The starting design was a 112-residue nanobody that sat against a largely helical patch of an ArsR-family transcriptional regulator from Eubacteriales, touching it with its CDR loops and part of its framework. Every statement about binding here was inferred from predicted structures, and nothing was measured.

Target sequence: MVEIFKGLSDENRLRIVNLLLYRELCVCDIEKILEISQSNASRHLNKLKSCGIIAQTKKAQWVFHRIDENFLKENQLLIQYLKVELQKNPQIQADLEKLKGHTITCIS

Starting nanobody: EVQLVESGGGLVQAGGSLRLSCVASGITLRNNSLAWYRQPPGNERDWVATILDDITILADSVKGRFTVSRDNAKNTLYLQMNSLEPEDTATYYCWDRTNYIWGQGTLVTVSS

In silico complex, binder last:
């Protein structure tokens, strides 16, 4: 439980978690939507992974990130809370608009 | 027992329409992140659309032609496919991303 809250106690990590509620994404997708460096995005993804919030899936030569299956099953009330509270944030709303218009760039 | 069952696939001429259904049993789809994927012959599974609450996102290749929706009373996820093209030929799968459950798939063939 404490590790989950440590993973969620950052604005950029909350933005990443919100995006991953909708689809699996590569680090380059996250970099472009959040407008942060790839190294910064990777650091946040590694933290979320170490806290048990996200997992990785290899698809062809690309690594996609998703919300961890056990995290989803065990934390549905928390996820509902996050969905409601995050939608109040204009940055989260802007991130979703970018996601709706985003073409995956990890496919060459 | 928990399962997702797709239906509504078939053969359709280019320019035509199909509506796919995905009925859930043993789980409730309300509040879940739900997605459609498709696997063209000889290719990997590709993301098509996601719905979470009232928010939908679609792949660029299907925007303006496909619509995803959910009927919570019928515990059913829908994919409305309009203006179908031969490259839309694939096996279509529904996925409950929240419970990590896939359907068995329904084949859509679009002829020229």
């Amino acid at each position: 439980m404490v590790e989950i809250f440590k993973g969620l106690s950052d604005e950029n990590r909350l933005r990443i978690v919100n995006l991953l509620l909708y689809r699996e994404l590569c680090v380059c997708d996250i970099e472009k939507i959040l407008e942060i460096s790839q190294s910064n995005a990777s650091r946040h993804l590694n933290k979320l992974k170490s806290c048990g919030i996200i997992a990785q899936t290899k698809k062809a030569q690309w690594v996609f990130h998703r919300i961890d299956e056990n995290f989803l099953k065990e934390n549905q009330l928390l996820i509902q809370y996050l969905k409601v509270e995050l939608q109040k944030n204009p940055q989260i709303q802007a991130d979703l608009e970018k996601l709706k218009g985003h073409t995956i760039t990890c496919i060459s | 027992e928990v399962q997702l069952v797709e239906s509504g696939g078939g053969l359709v001429q280019a320019g035509g329409s199909l509506r796919l259904s995905c009925v859930a049993s043993g789980i409730t789809l309300r509040n879940n992140s739900l997605a459609w994927y498709r696997q063209p012959p000889g290719n990997e599974r590709d993301w098509v659309a996601t719905i979470l609450d009232d928010i939908t996102i679609l792949a660029d290749s299907v925007k303006g032609r496909f619509t995803v929706s959910r009927d919570n009373a019928k515990n059913t996820l829908y994919l409305q496919m309009n203006s179908l093209e031969p490259e839309d030929t694939a096996t279509y799968y529904c996925w409950d991303r929240t419970n990590y459950i896939w359907g068995q798939g329904t084949l859509v063939t679009v002829s020229s």

Residues are numbered sequentially along each chain, not by an antibody scheme. In CDR2, T50, L52, I55 and I57 gathered around the target's Y22, while D53 formed a salt bridge with its K83. S33 in CDR1 and R97 in CDR3 hydrogen-bonded to the target backbone at L21 and L20, respectively. From the framework, W47 lay against the target's R23 and D60 against its T103. A script chose the swaps, making each variant from the running best.

The R97N variant's predicted grip on the target was no tighter or looser than before. The long CDR3 arginine had reached the backbone of the target's L20, whereas the shorter asparagine only grazed L20, L21, R66 and L72. That hydrogen bond apparently contributed little, and the starting design remained the running best.

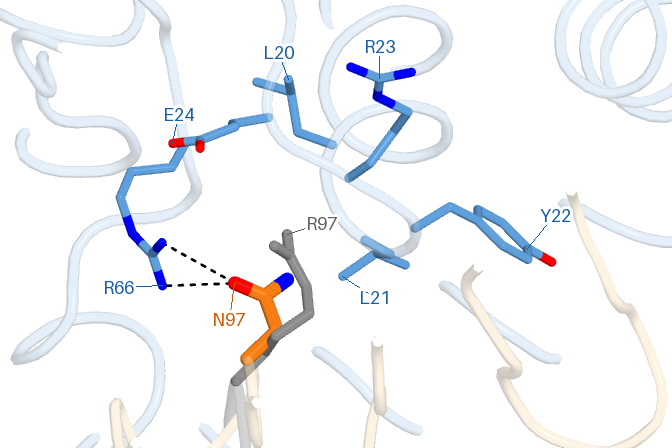
R97N beside the target's L20, L21, Y22 and R66, with the old side chain in gray, the new one in orange and target residues in blue. Here and below, any dashes link polar atoms that lie close in one sampled model; some don't hold up in repeat predictions, and the text doesn't count them.

The computed binding call for I55V with T98D was a large gain. In CDR2, valine rested on the target's Y22 as isoleucine had. In CDR3, threonine had only brushed the target, but aspartate hydrogen-bonded to its Q80 and formed a salt bridge with its K83, which the binder's D53 let go. The binder's R97 moved from the target's L20 to L21, and framework residues E44 and D46 met the target's K59. An acid beside a lysine and an amide is a plausible source of the gain, though neither swap was tested alone. This variant became the running best.

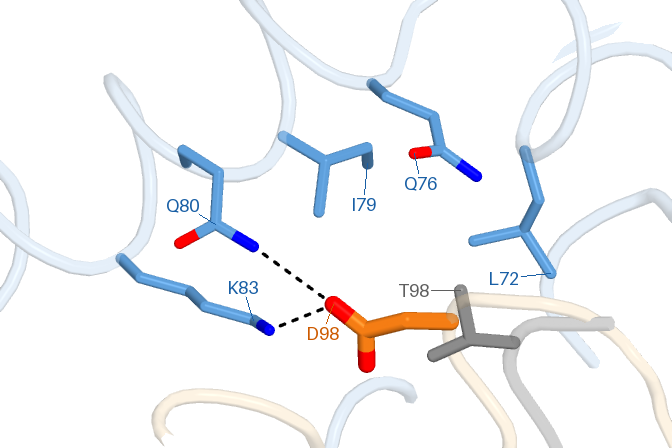
T98D with the target's Q76, Q80 and K83.

The N99P variant showed much poorer predicted binding. The CDR3 asparagine had hydrogen-bonded to the target's Q76, and with proline the complex could not be modelled reliably. Proline lacks a polar side chain and restricts the backbone, so it may have distorted the loop carrying D98. N99 stayed.

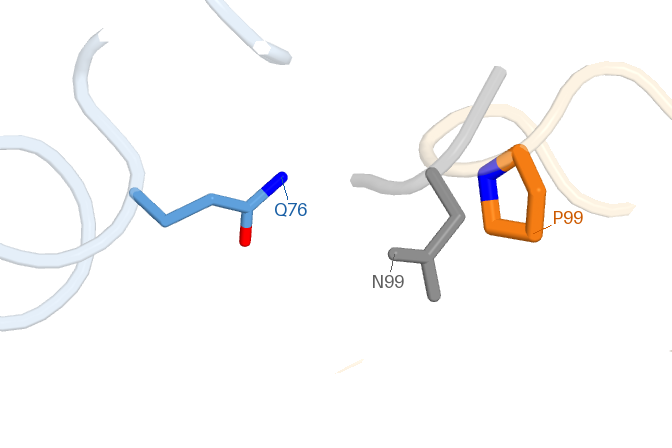
N99P next to the target's Q76.

The D98W variant's modelled grip was looser than that of the running best. Tryptophan gave up aspartate's hydrogen bond to the target's Q80 and salt bridge to K83, instead lying against L21, L72, I79 and K83 and bonding to the L21 backbone. The binder's D53 paired with K83 again. The added nonpolar contact seemingly did not repay the lost polar ones, and the swap was dropped.

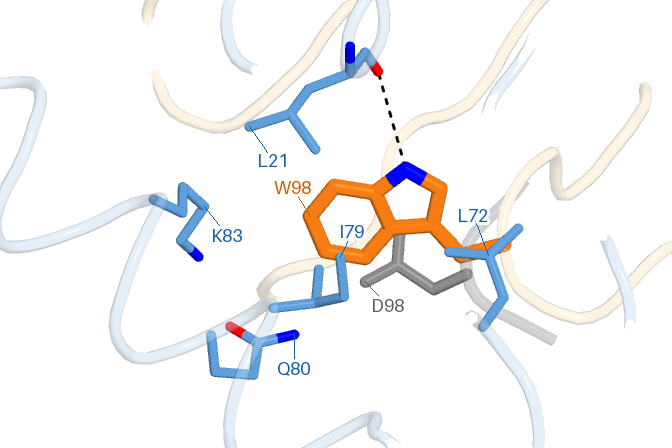
D98W among the target's L21, L72, I79, Q80 and K83.

For S33T with R97D, the predicted call was a large loss. The binder's S33 and R97 had both hydrogen-bonded to the target backbone at L21, with R97 also reaching Y22, and the variant had no dependable pose. Threonine's extra methyl may have crowded the site, or aspartate may have been repelled by backbone carbonyls. The effects could not be separated, and neither swap was kept.

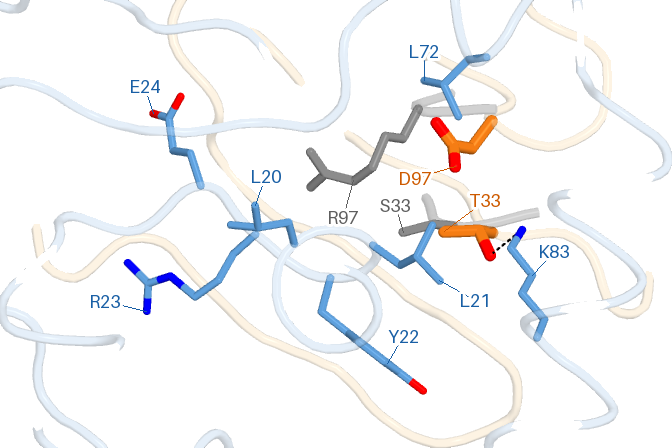
S33T and R97D near the target's L21, Y22 and R23.

The D98S variant showed far poorer computed binding and was set aside. Serine lost the links to the target's Q80 and K83, leaving a hydrogen bond from its own backbone to Q76. Next door, the binder's R97 released the target's L21, and N99 released Q76. A small neutral residue appeared to supply neither aspartate's charge nor the packing that may have cushioned the change to tryptophan.

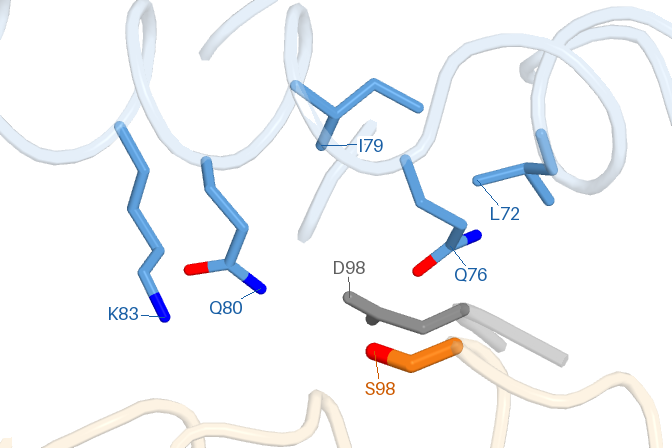
D98S with the target's Q76, Q80 and K83.

With L52K and R97Q, the predicted grip was looser than before. Lysine at CDR2 position 52 still touched the target's Y22 but no longer lay against K83, perhaps because like charges repel. Glutamine kept arginine's bond to the target's L21 backbone and added contacts with L72, Q76 and K83. However, the binder's S33 switched from L21 to K83, and N31 lost its backbone bond to K83. Neither swap could be blamed alone, and the running best stood.

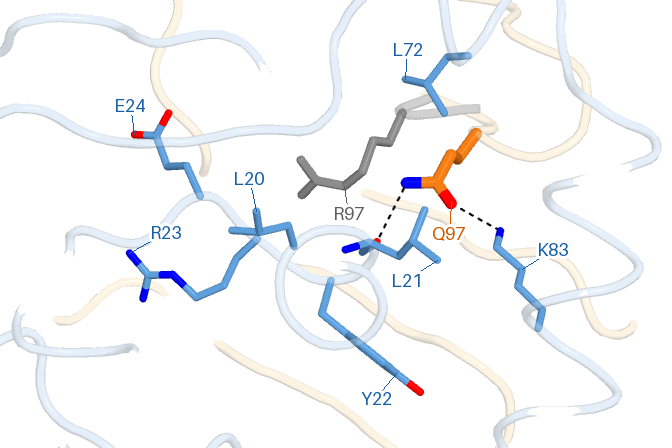
R97Q with the target's L21, Y22, L72 and K83.

The modelled call for L52W with V55L was a large loss. The binder's L52 and V55 had both pressed on the target's Y22, and with larger side chains at these positions no trustworthy pose emerged. Overfilling the space around the tyrosine was a possible cause. Both swaps were discarded.

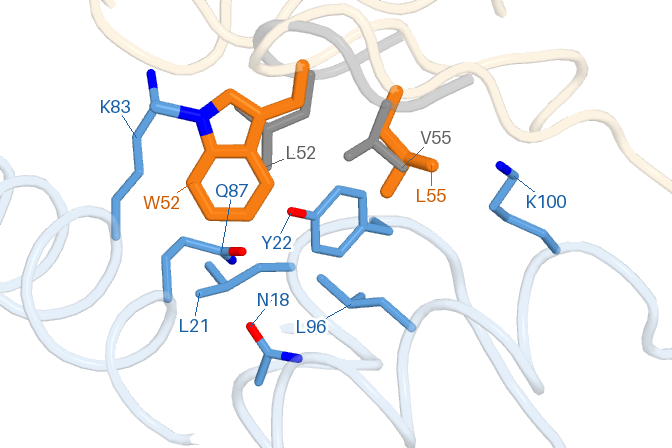
L52W and V55L around the target's Y22, K83 and L96.

The L34T variant showed better predicted binding and became the running best. Neither leucine nor threonine at this CDR1 position made steady contact with the target, although the binder's Y100 newly settled against the target's L72. The swap may have acted indirectly, through the nanobody's own packing next to S33, but the contacts did not establish why it helped.

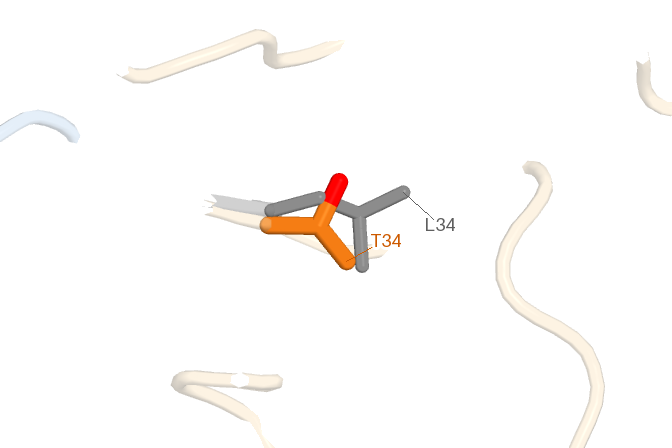
L34T, with no target residue close enough to be drawn.

With S33D and R97Y, the computed grip was much looser than before. Serine and arginine had bonded to the target backbone around L21, and their replacements gave no credible pose. An acid facing a backbone carbonyl could have been responsible, as could a rigid ring in place of a flexible arginine. Neither was carried forward.

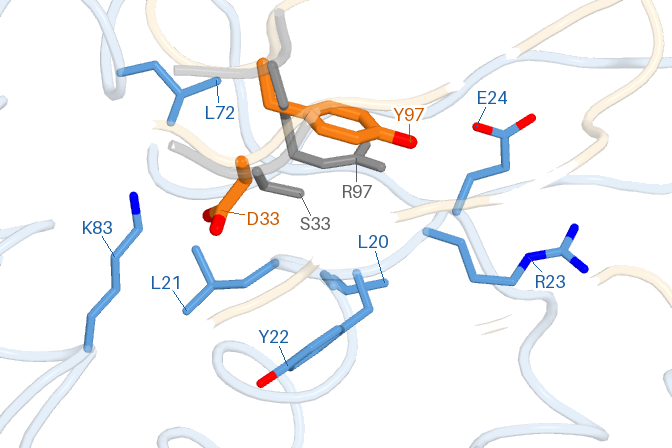
S33D and R97Y, laid onto the earlier design's pose, near the target's L21, Y22 and R23.

R97N was tried again on the current running best, and the predicted call was no change. Arginine had packed against the target's L21 and bonded to the backbone of L21 and Y22, whereas asparagine hardly reached them. The binder's Y37 and N99 lost contact with the target's E24 and Q76, while its Y100 gained contact with I67 and D68. These shifts may have offset one another. R97 was retained, though it looked dispensable.

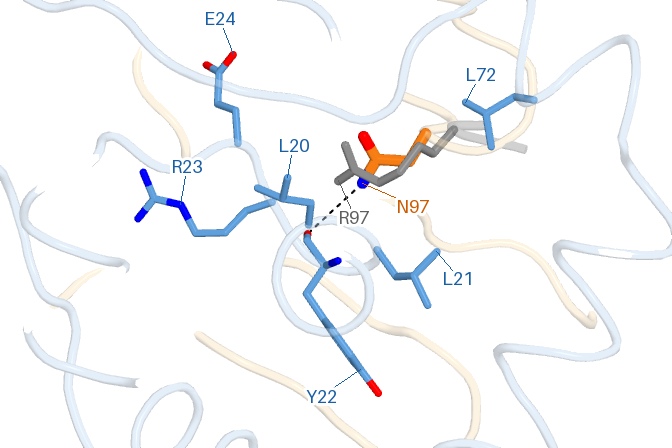
R97N with the target's L21, Y22, E24 and L72.

The variant combining N31W and V55L showed much poorer modelled binding and was dropped. At CDR1 position 31, the hydrogen bond to the target's K83 came from the binder's backbone and survived the swap. Leucine at 55 kept the target's Y22 and also reached L96 and K100. These contacts did not explain the loss. V55L had now appeared in two unfavorable pairs, but never alone.

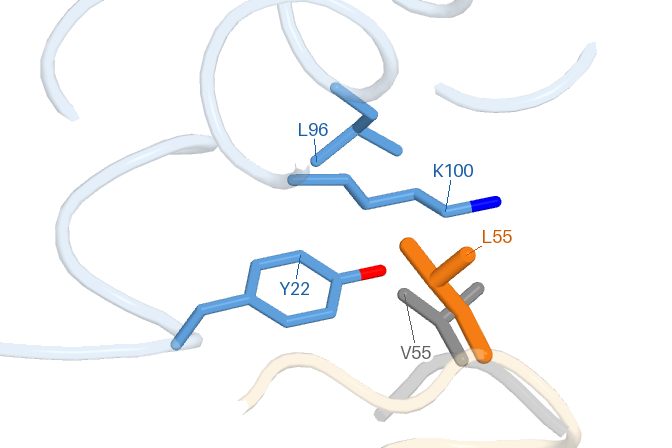
V55L against the target's Y22, L96 and K100.

The predicted grip of the I57V and D98F variant was looser than that of the running best, which stayed in place. In CDR2, valine preserved isoleucine's contacts with the target's Y22, L99 and K100. Phenylalanine traded aspartate's links to the target's Q80 and K83 for packing on L21 and I79 and a bond from its backbone to Q76, which the binder's N99 released. The resemblance to D98W made position 98 the likelier cause.

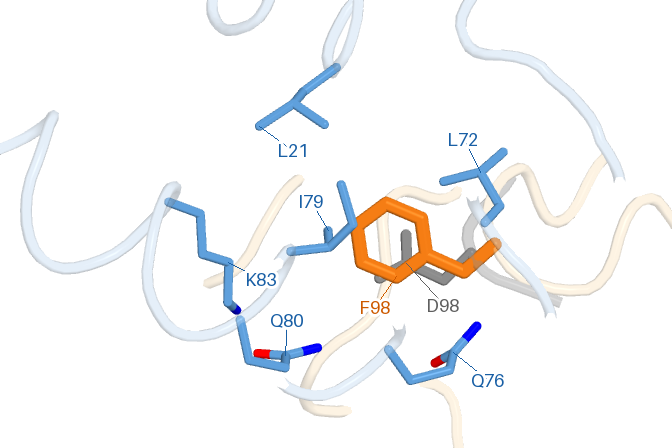
D98F among the target's L21, Q76, I79, Q80 and K83.

The computed call for S33E was a large loss. Serine had hydrogen-bonded to the target's L21 backbone, and the glutamate variant could not be placed with confidence. Glutamate is longer, charged and normally unable to donate a hydrogen bond, so the site probably suited a small hydroxyl. This fitted the earlier paired swaps at 33 without proving their cause. S33 stayed.

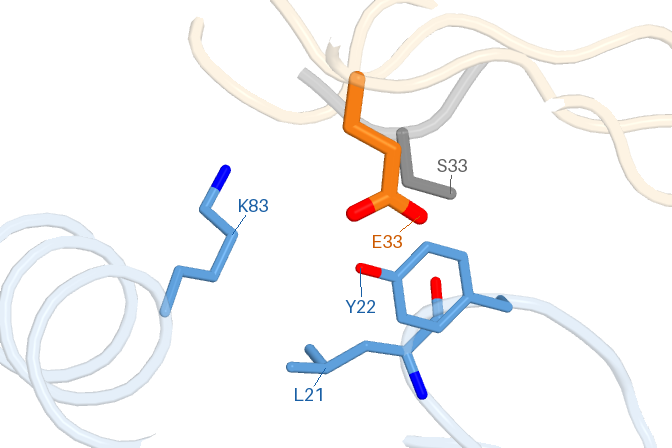
S33E by the target's L21, Y22 and K83.

The V55K variant showed essentially unchanged predicted binding. Lysine kept valine's contact with the target's Y22 and extended to L96, while the binder's Y100 came away from the target's L72. The lysine's carbon chain could presumably do the packing with its charge left in solvent. V55 remained in the running best.

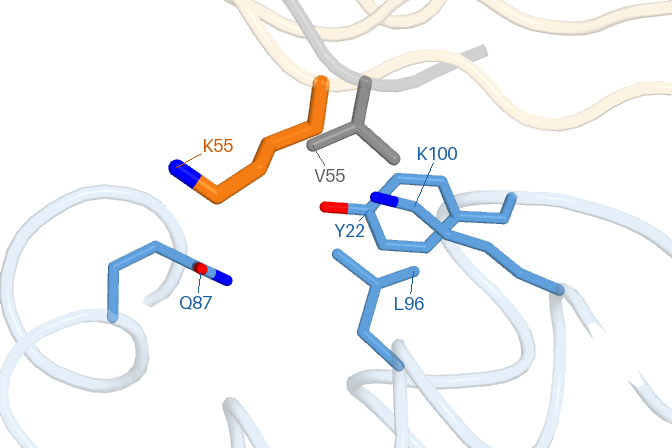
V55K with the target's Y22, L96 and K100.

The L52A variant's modelled grip was far looser than before, and it was not kept. Leucine had lain against the target's Y22 and K83, and with alanine no reliable pose was found. A methyl group was probably too small to span the two. Together with the paired lysine and tryptophan swaps, this suggested a need for a medium-sized hydrophobic side chain.

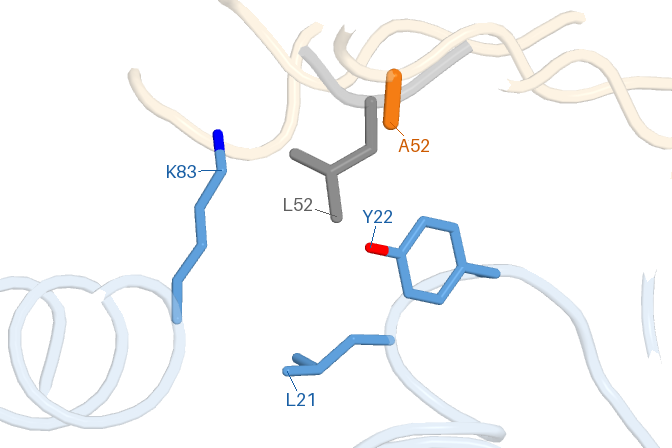
L52A near the target's L21, Y22 and K83.

The best design overall carried L34T, I55V and T98D. It had a confidently modelled interface and was predicted to bind far better than the start.

Final nanobody: EVQLVESGGGLVQAGGSLRLSCVASGITLRNNSTAWYRQPPGNERDWVATILDDVTILADSVKGRFTVSRDNAKNTLYLQMNSLEPEDTATYYCWDRDNYIWGQGTLVTVSS

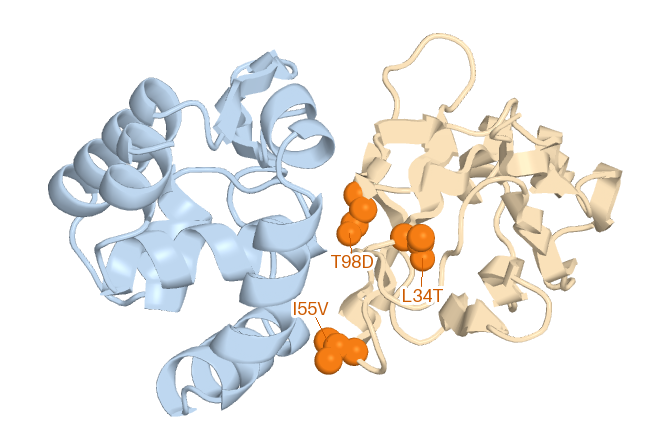
The whole final complex, with the target in pale blue, the binder in pale orange and the side chains that differ from the start as orange spheres.

Against this target, the predictions favored a binder that surrounded Y22 and engaged K83. On the binder, that meant a medium-sized hydrophobe such as leucine at 52, with T50, V55 and I57 completing the packing around the tyrosine. It also meant a small hydrogen-bond donor, serine, at 33 for the target's L21 backbone, aspartate at 98 for its Q80 and K83, and asparagine at 99 beside its Q76. Threonine was preferred to leucine at 34 despite making no steady contact. Position 97 tolerated asparagine and 55 tolerated lysine, while the framework contacts were never tested directly.

The predictions argued against glutamate at 33, alanine at 52, proline at 99, and serine or tryptophan at 98. Phenylalanine at 98, leucine at 55 and the other swaps at 33 and 52 were suspect on evidence from pairs only. Extra contact did not by itself improve predicted binding, and side chains that matched their site in size and charge generally fared best.